The target is a bacterial addiction module antidote protein.

Target sequence: MSKKVKAAASWNMQERLYEDLRDPSYAAAYVNDALLEGDEVVFKTAVADVIRARGVGKVAEAAGINRVTIFKTLKPETRTSFTTYHSLLTACGIDFATRPMKPRPRSRSAHK

Starting nanobody, numbered sequentially along the chain: EVQLVESGGGLVQAGGSLRLSCVASGINISNDILAWYRQPPGNERDWVATIVDSVTLYADSVKGRFTVSRDNAKNTLYLQMNSLEPEDTATYYCWDFHYDIWGQGTLVTVSS

Backbone model:
């Protein structure tokens, strides 16, 4: 991995992303897209991005949990409960909601 | 420009010791969550140790052998590795949680 070049490029992209994520509507869509992937690592990464954009200290205060707990929760290898994700996202101003799946496009066999 | 640069890796015999350094530039690491990860050859990156304020955390496999510390005056994170085992062979990376940036890594090889 060419870390020096990738680190510099990643920093610029992350700053732009974090600016966008400070908007609650953008952050909610971002997390929802990750949730729809169905992969916990993708979802956790998105949650971590929102927390970083808000500031881990501010999220910790709002969620009533310490910074060590946030770190442990967001490690890629940690299994994290729904309740914990809910608390973190609520502290970031994001509500959970469900909606019905969109209908699949009709196939030729559907007219049978 | 924000960078983390690891150094201090090398070849060491089993039972030996090694001290890794991670020098930060472009950011002040004094109040950041900082961690060491390692990537064994052909494997995924594994968490090793974390420092949050004055609290240190360790993976079970390294407890009692590794010590993470920080020198704020030098803007440097350290990993003291004692009683090294061949299973500790890996590329070691430092990581800053807040900025989500990685160093380029330093290779540690432990021979039996």
């Amino acid at each position: 991995m060419s870390k020096k070049v990738k680190a510099a490029a990643s920093w610029n992209m992350q700053e732009r992303l974090y600016e966008d994520l400070r908007d609650p509507s953008y952050a909610a869509a971002y997390v929802n897209d990750a949730l729809l992937e169905g992969d916990e690592v993708v979802f956790k990464t998105a949650v971590a991005d929102v927390i970083r954009a808000r500031g881990v200290g501010k999220v910790a205060e709002a969620a009533g949990i310490n910074r060590v707990t946030i770190f442990k929760t967001l490690k890629p290898e940690t299994r994290t409960s729904f309740t914990t994700y809910h608390s973190l996202l609520t502290a970031c101003g994001i509500d959970f909601a469900t909606r019905p799946m969109k209908p699949r496009p009709r196939s030729r066999s559907a007219h049978k | 420009e924000v960078q983390l640069v690891e150094s201090g890796g090398g070849l060491v015999q089993a039972g030996g010791s090694l001290r890794l350094s991670c020098v930060a530039s472009g950011i002040n690491i004094s109040n950041d969550i900082l961690a060491w990860y390692r990537q064994p050859p052909g494997n995924e990156r594994d968490w090793v140790a974390t420092i949050v304020d004055s609290v240190t955390l360790y993976a079970d496999s390294v407890k009692g052998r590794f010590t993470v510390s920080r020198d704020n005056a030098k803007n440097t994170l350290y990993l003291q590795m004692n009683s090294l085992e061949p299973e500790d062979t890996a590329t070691y990376y430092c990581w800053d949680f807040h900025y989500d940036i990685w160093g380029q890594g330093t290779l540690v090889t432990v021979s039996s």

All structures and outcomes here are computed, so any change in binding is a prediction rather than a measurement.

The first candidate carries p.Leu57Ser in CDR2, and predicted affinity falls sharply. In the starting design, Leu57 rests against the target's Phe71 and Lys72; with serine, the model cannot place the nanobody reliably. A short polar side chain probably cannot cover an aromatic ring and the hydrocarbon stem of a lysine. The starting design remains the parent, the best so far and the base for further substitutions.

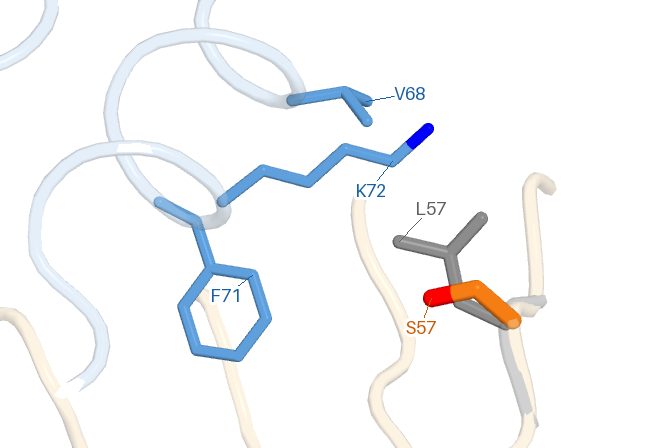
p.Leu57Ser overlaid on the parent's pose, with the old side chain gray, the new one orange and target Val68, Phe71 and Lys72 blue. The close-ups each come from a single predicted structure, whose polar contacts are dashed; the text goes by what most predictions agree on, which may be fewer bonds.

With p.Thr50Met, also in CDR2, the modelled interface improves. Thr50 touches the target's Phe71, while methionine reaches both Phe71 and Val68, although the nanobody's Val52 gives up its own contact with Val68. A longer, flexible, nonpolar side chain plausibly fills this hydrophobic stretch of helix better. This candidate becomes the parent.

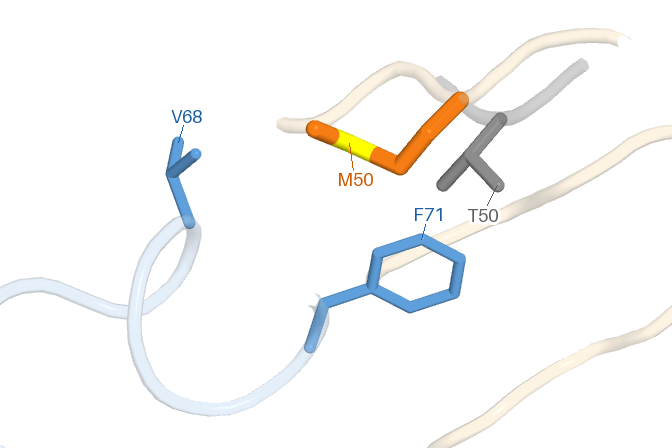
p.Thr50Met beside target Val68 and Phe71.

The CDR1 substitution p.Ile33Arg is expected to hurt badly. Ile33 lies against the target's Arg67 and Phe71, and the variant yields no dependable complex. The likely trouble is that a long, positively charged side chain replaces a compact hydrophobic one right beside a target arginine. The parent is kept.

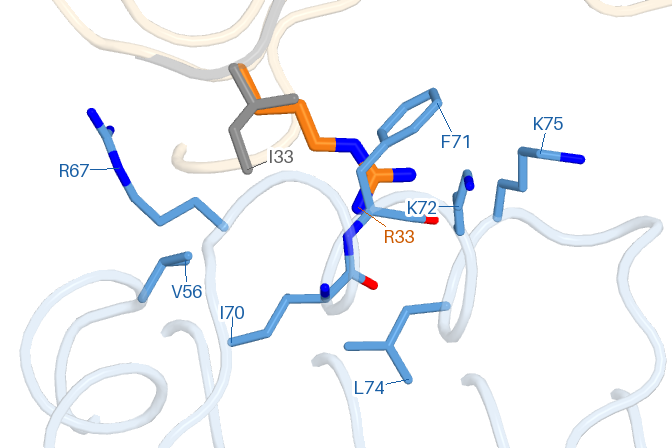
p.Ile33Arg overlaid on the parent's pose, near target Arg67, Ile70, Phe71 and Leu74.

In CDR3, p.Asp100Tyr comes out far behind in the prediction and is dropped. Asp100 has mixed surroundings: it leans on the target's Arg52 and forms a salt bridge with it, but also sits near the like-charged target Asp49. Tyrosine removes the charge and adds a large ring, and no convincing pose emerges. The ring may suit this polar site poorly, though one substitution cannot separate size from charge.

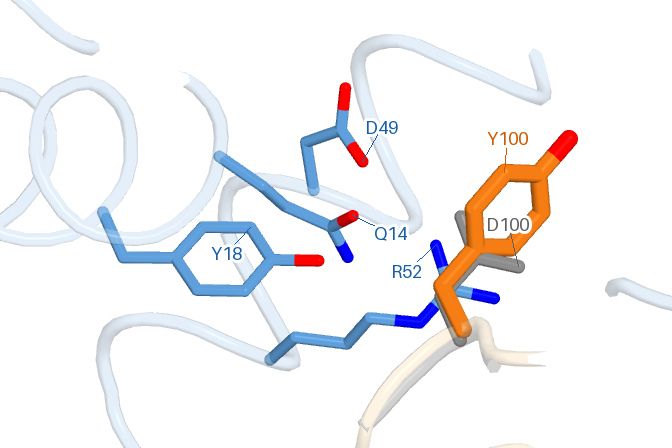
p.Asp100Tyr overlaid on the parent's pose, with target Gln14, Tyr18, Asp49 and Arg52.

For p.Phe97Ala in CDR3, the modelled interface deteriorates severely. Phe97 makes a backbone hydrogen bond to the target's Arg52 and nestles among target Val56, Phe71 and Leu74. The alanine variant has no trustworthy placement and is discarded. Alanine retains the same backbone groups, so the loss probably comes from leaving a hydrophobic pocket unfilled.

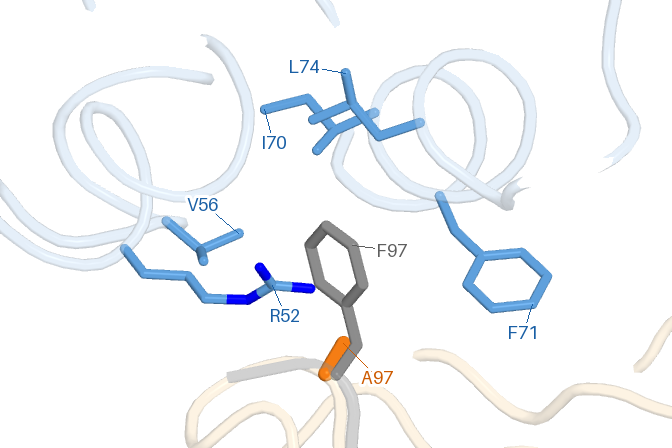
p.Phe97Ala overlaid on the parent's pose, among target Arg52, Val56, Ile70, Phe71 and Leu74.

Nearby in CDR3, p.Tyr99Asp is greatly inferior by the score. Tyr99 lies against the target's Trp11, and its backbone hydrogen-bonds to target Gln14. With aspartate, the model settles on no clear binding mode, presumably because a small charged group is a poor partner for the broad tryptophan ring. Tyrosine stays.

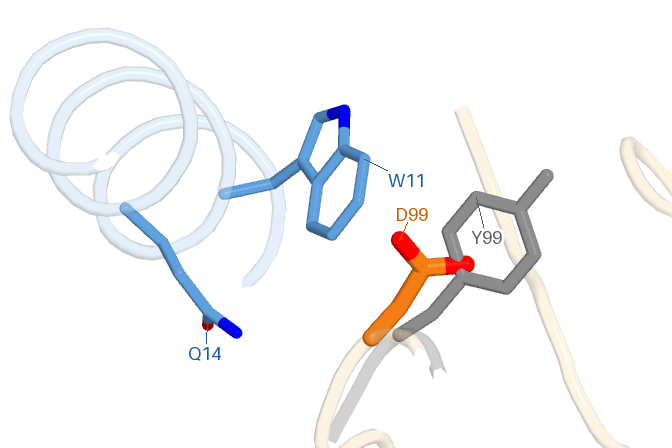
p.Tyr99Asp overlaid on the parent's pose, beside target Trp11 and Gln14.

With p.Asp100Trp, predicted affinity falls steeply. The aspartate that pairs with the target's Arg52, close to target Asp49, gives way to the largest side chain of all, and the complex can no longer be modelled with confidence. Together with the tyrosine result, this suggests that bulky rings fit awkwardly here. The parent stands.

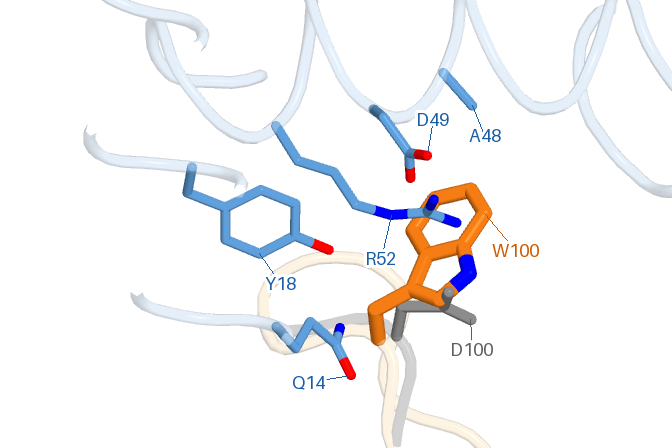
p.Asp100Trp overlaid on the parent's pose, near target Gln14, Tyr18, Asp49 and Arg52.

The candidate bearing p.Ala35Gly in CDR1 comes out a long way behind in the prediction. Ala35 touches the target's Phe71, and the glycine variant finds no reliable pose. Removing a methyl group may open a gap beside the ring, and glycine may also loosen the nanobody's backbone. The contact alone hardly explains so large an effect. Alanine is retained.

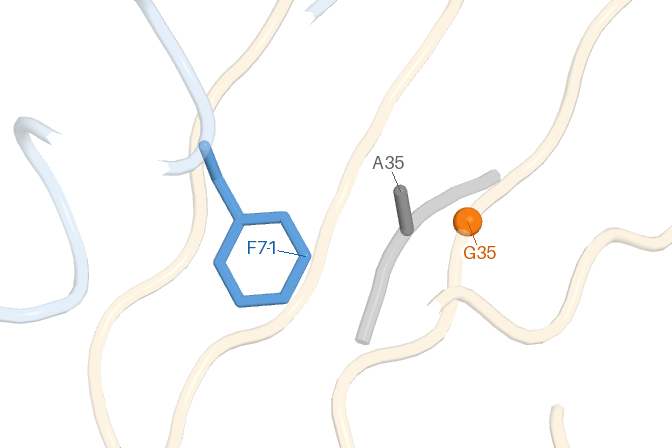
p.Ala35Gly next to target Phe71.

Back in CDR3, p.Phe97Pro is expected to hurt considerably. Phenylalanine supplies the backbone hydrogen bond to the target's Arg52 and the packing against target Val56, Phe71 and Leu74, whereas proline leaves the nanobody's position uncertain. Proline has much less reach, lacks a backbone NH and constrains the loop, any of which could contribute. It is not carried forward.

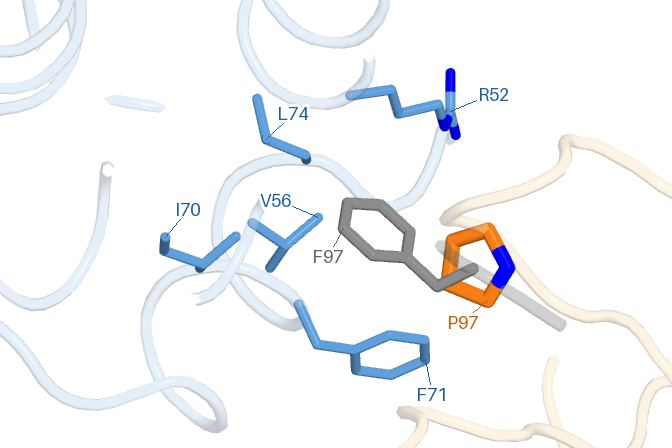
p.Phe97Pro overlaid on the parent's pose, among target Arg52, Val56, Ile70, Phe71 and Leu74.

With p.Asp100Asn in CDR3, predicted affinity rises. Asparagine still rests on the target's Arg52, but both the salt bridge and the like-charge encounter with target Asp49 disappear. The inference is that the negative charge costs more than it earns, while a neutral amide preserves aspartate's shape and polarity. Loss of the salt bridge alone is therefore unlikely to explain the tyrosine and tryptophan results. This candidate, which also carries Met50, is the new parent.

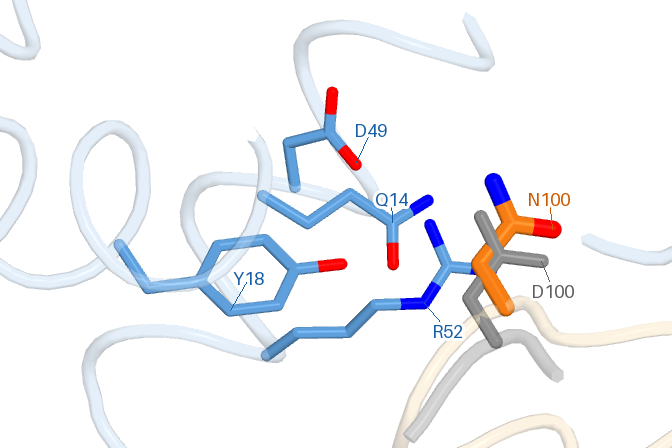
p.Asp100Asn with target Gln14, Tyr18, Asp49 and Arg52.

The substitution p.Tyr99Phe leaves predicted affinity about level. Both rings lie against the target's Trp11, and elsewhere the nanobody's Val52 loses touch with target Arg67. Set beside the aspartate result, this suggests that the ring matters at position 99 and the hydroxyl adds little. With no clear gain, the parent keeps Tyr99.

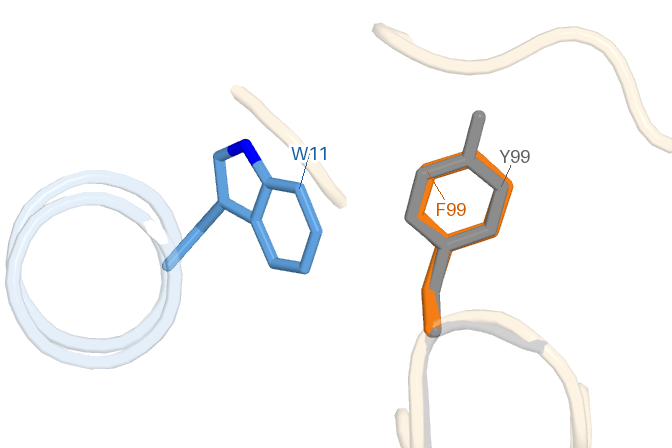
p.Tyr99Phe against target Trp11.

Next door in CDR3, p.His98Asp is superior by the score. Histidine and aspartate each touch the target's Val56, so the contacts do not explain the gain. A negative charge might suit a target surface rich in arginine and lysine, but no new salt bridge appears. Asp98 joins Met50 and Asn100 in the parent.

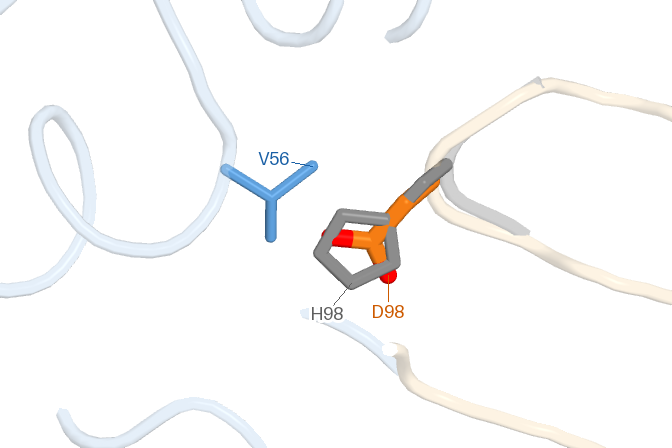
p.His98Asp beside target Val56.

Under p.Asn100Ala, the modelled interface deteriorates. Alanine, like asparagine, touches the target's Arg52, so no partner is lost outright. A methyl group probably offers less surface and a poorer match to the polar surroundings than an amide does. Simply being uncharged seems insufficient, and Asn100 remains.

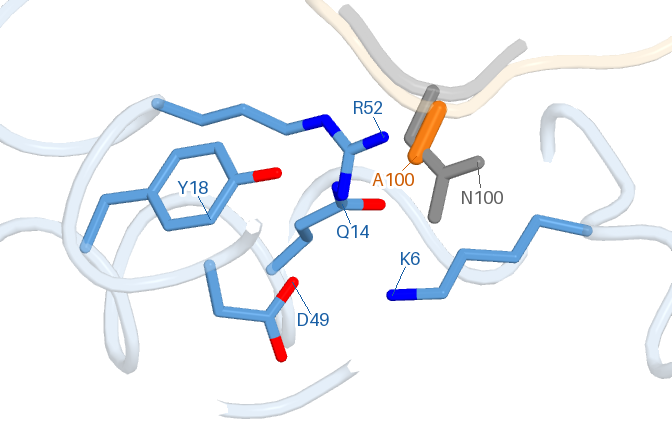
p.Asn100Ala near target Gln14, Tyr18, Asp49 and Arg52.

In CDR2, p.Ser54Gly is expected to make little difference. Neither serine nor glycine holds a consistent contact with the target. Unlike position 35, this site appears to tolerate losing its side chain, probably because nothing on the target leans on it. The parent is unchanged.

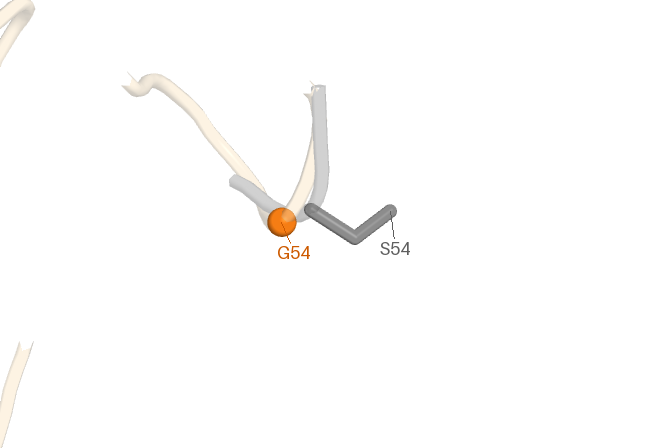
p.Ser54Gly, with no target residue close enough to be drawn.

The candidate with p.Phe97Val comes out behind in the prediction. In the current parent, Phe97 contacts the target's Val56, Ile70, Phe71 and Leu74. Valine keeps Phe71, Leu74 and the backbone hydrogen bond to target Arg52, but no longer reaches Val56 or Ile70. The nanobody's Ile33 and Leu57 also lose their contacts with target Arg67 and Lys72, respectively. Valine seems hydrophobic enough to hold a pose, yet too short to fill the pocket, so phenylalanine stays.

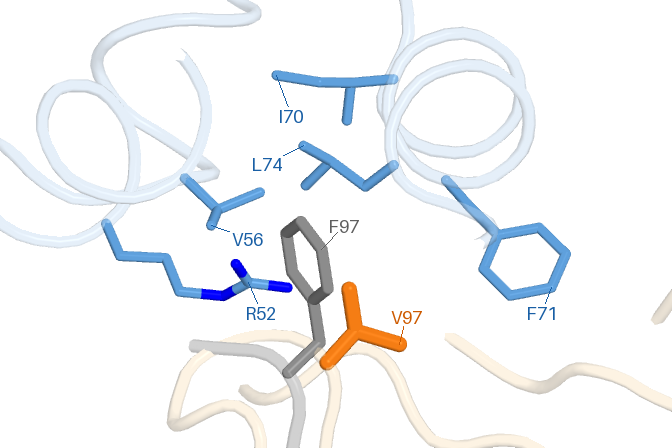
p.Phe97Val among target Arg52, Val56, Ile70, Phe71 and Leu74.

With p.Asn100Tyr, predicted affinity falls. On this parent the tyrosine variant does have a modelled pose, resting on the target's Arg52 just as asparagine does. A ring can evidently be accommodated, but it gains no new partner and presumably fits less comfortably than the compact amide. The substitution is set aside.

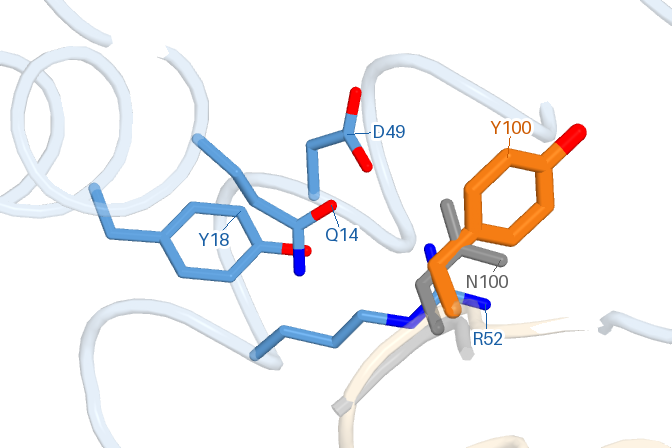
p.Asn100Tyr with target Gln14, Tyr18, Asp49 and Arg52.

For p.Leu57Ile in CDR2, the modelled interface is about as good as before. Leucine now touches the target's Lys72, and isoleucine keeps that contact while adding target Val68, without a clear benefit. Given the serine result, the position seems to need nonpolar bulk more than a particular branching pattern. The parent retains leucine.

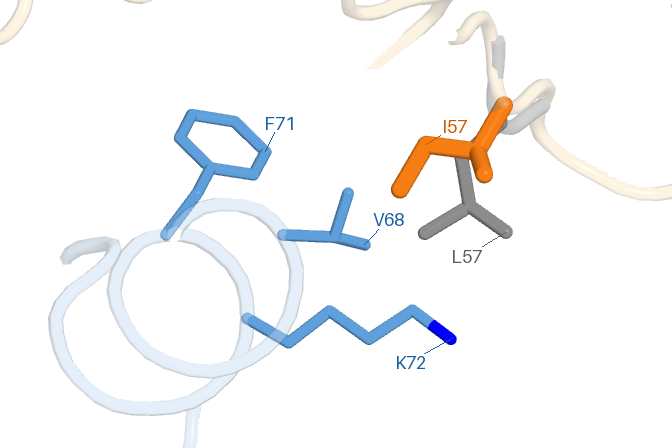
p.Leu57Ile beside target Val68, Phe71 and Lys72.

The best design overall is p.Thr50Met+p.His98Asp+p.Asp100Asn, which comes out far ahead of the starting nanobody in the prediction and has a confidently modelled interface.

Final sequence: EVQLVESGGGLVQAGGSLRLSCVASGINISNDILAWYRQPPGNERDWVAMIVDSVTLYADSVKGRFTVSRDNAKNTLYLQMNSLEPEDTATYYCWDFDYNIWGQGTLVTVSS

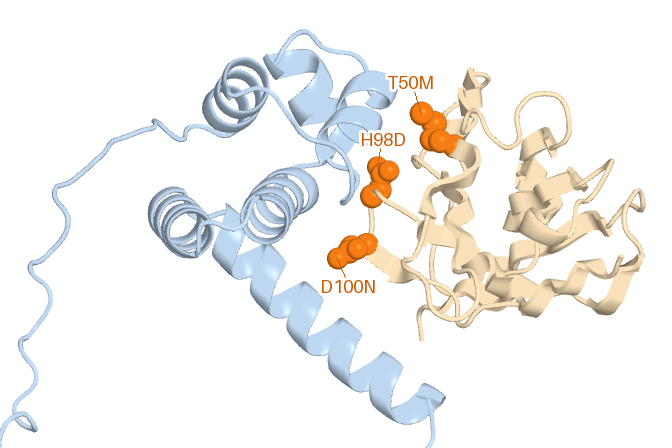
The whole final complex, with the target pale blue, the nanobody pale orange and the side chains that differ from the start as orange spheres.

The predictions favor, above all, close nonpolar packing around the target's Phe71. The nanobody's Ile33, Ala35, Trp47, Met50, Trp95 and Phe97 all meet this ring. Position 97 does best with a large hydrophobic side chain that also reaches target Val56, Ile70 and Leu74, and position 50 benefits from methionine's reach to target Val68. Position 57 accepts leucine or isoleucine against target Lys72, and position 99 accepts tyrosine or phenylalanine against target Trp11.

Among the polar sites, the predictions favor a compact, neutral amide at nanobody position 100, beside the target's Arg52 and Asp49, and aspartate over histidine at position 98, for reasons that remain unclear. The nanobody's Asp53 forms a salt bridge with target Arg67, and its Tyr37 hydrogen-bonds to target Glu77, although neither is tested by substitution.

The changes to avoid, according to the predictions, are shrinking the nanobody side chains at positions 35, 57 or 97, putting arginine at 33 or aspartate at 99, and replacing the amide at 100 with alanine or a bulky ring.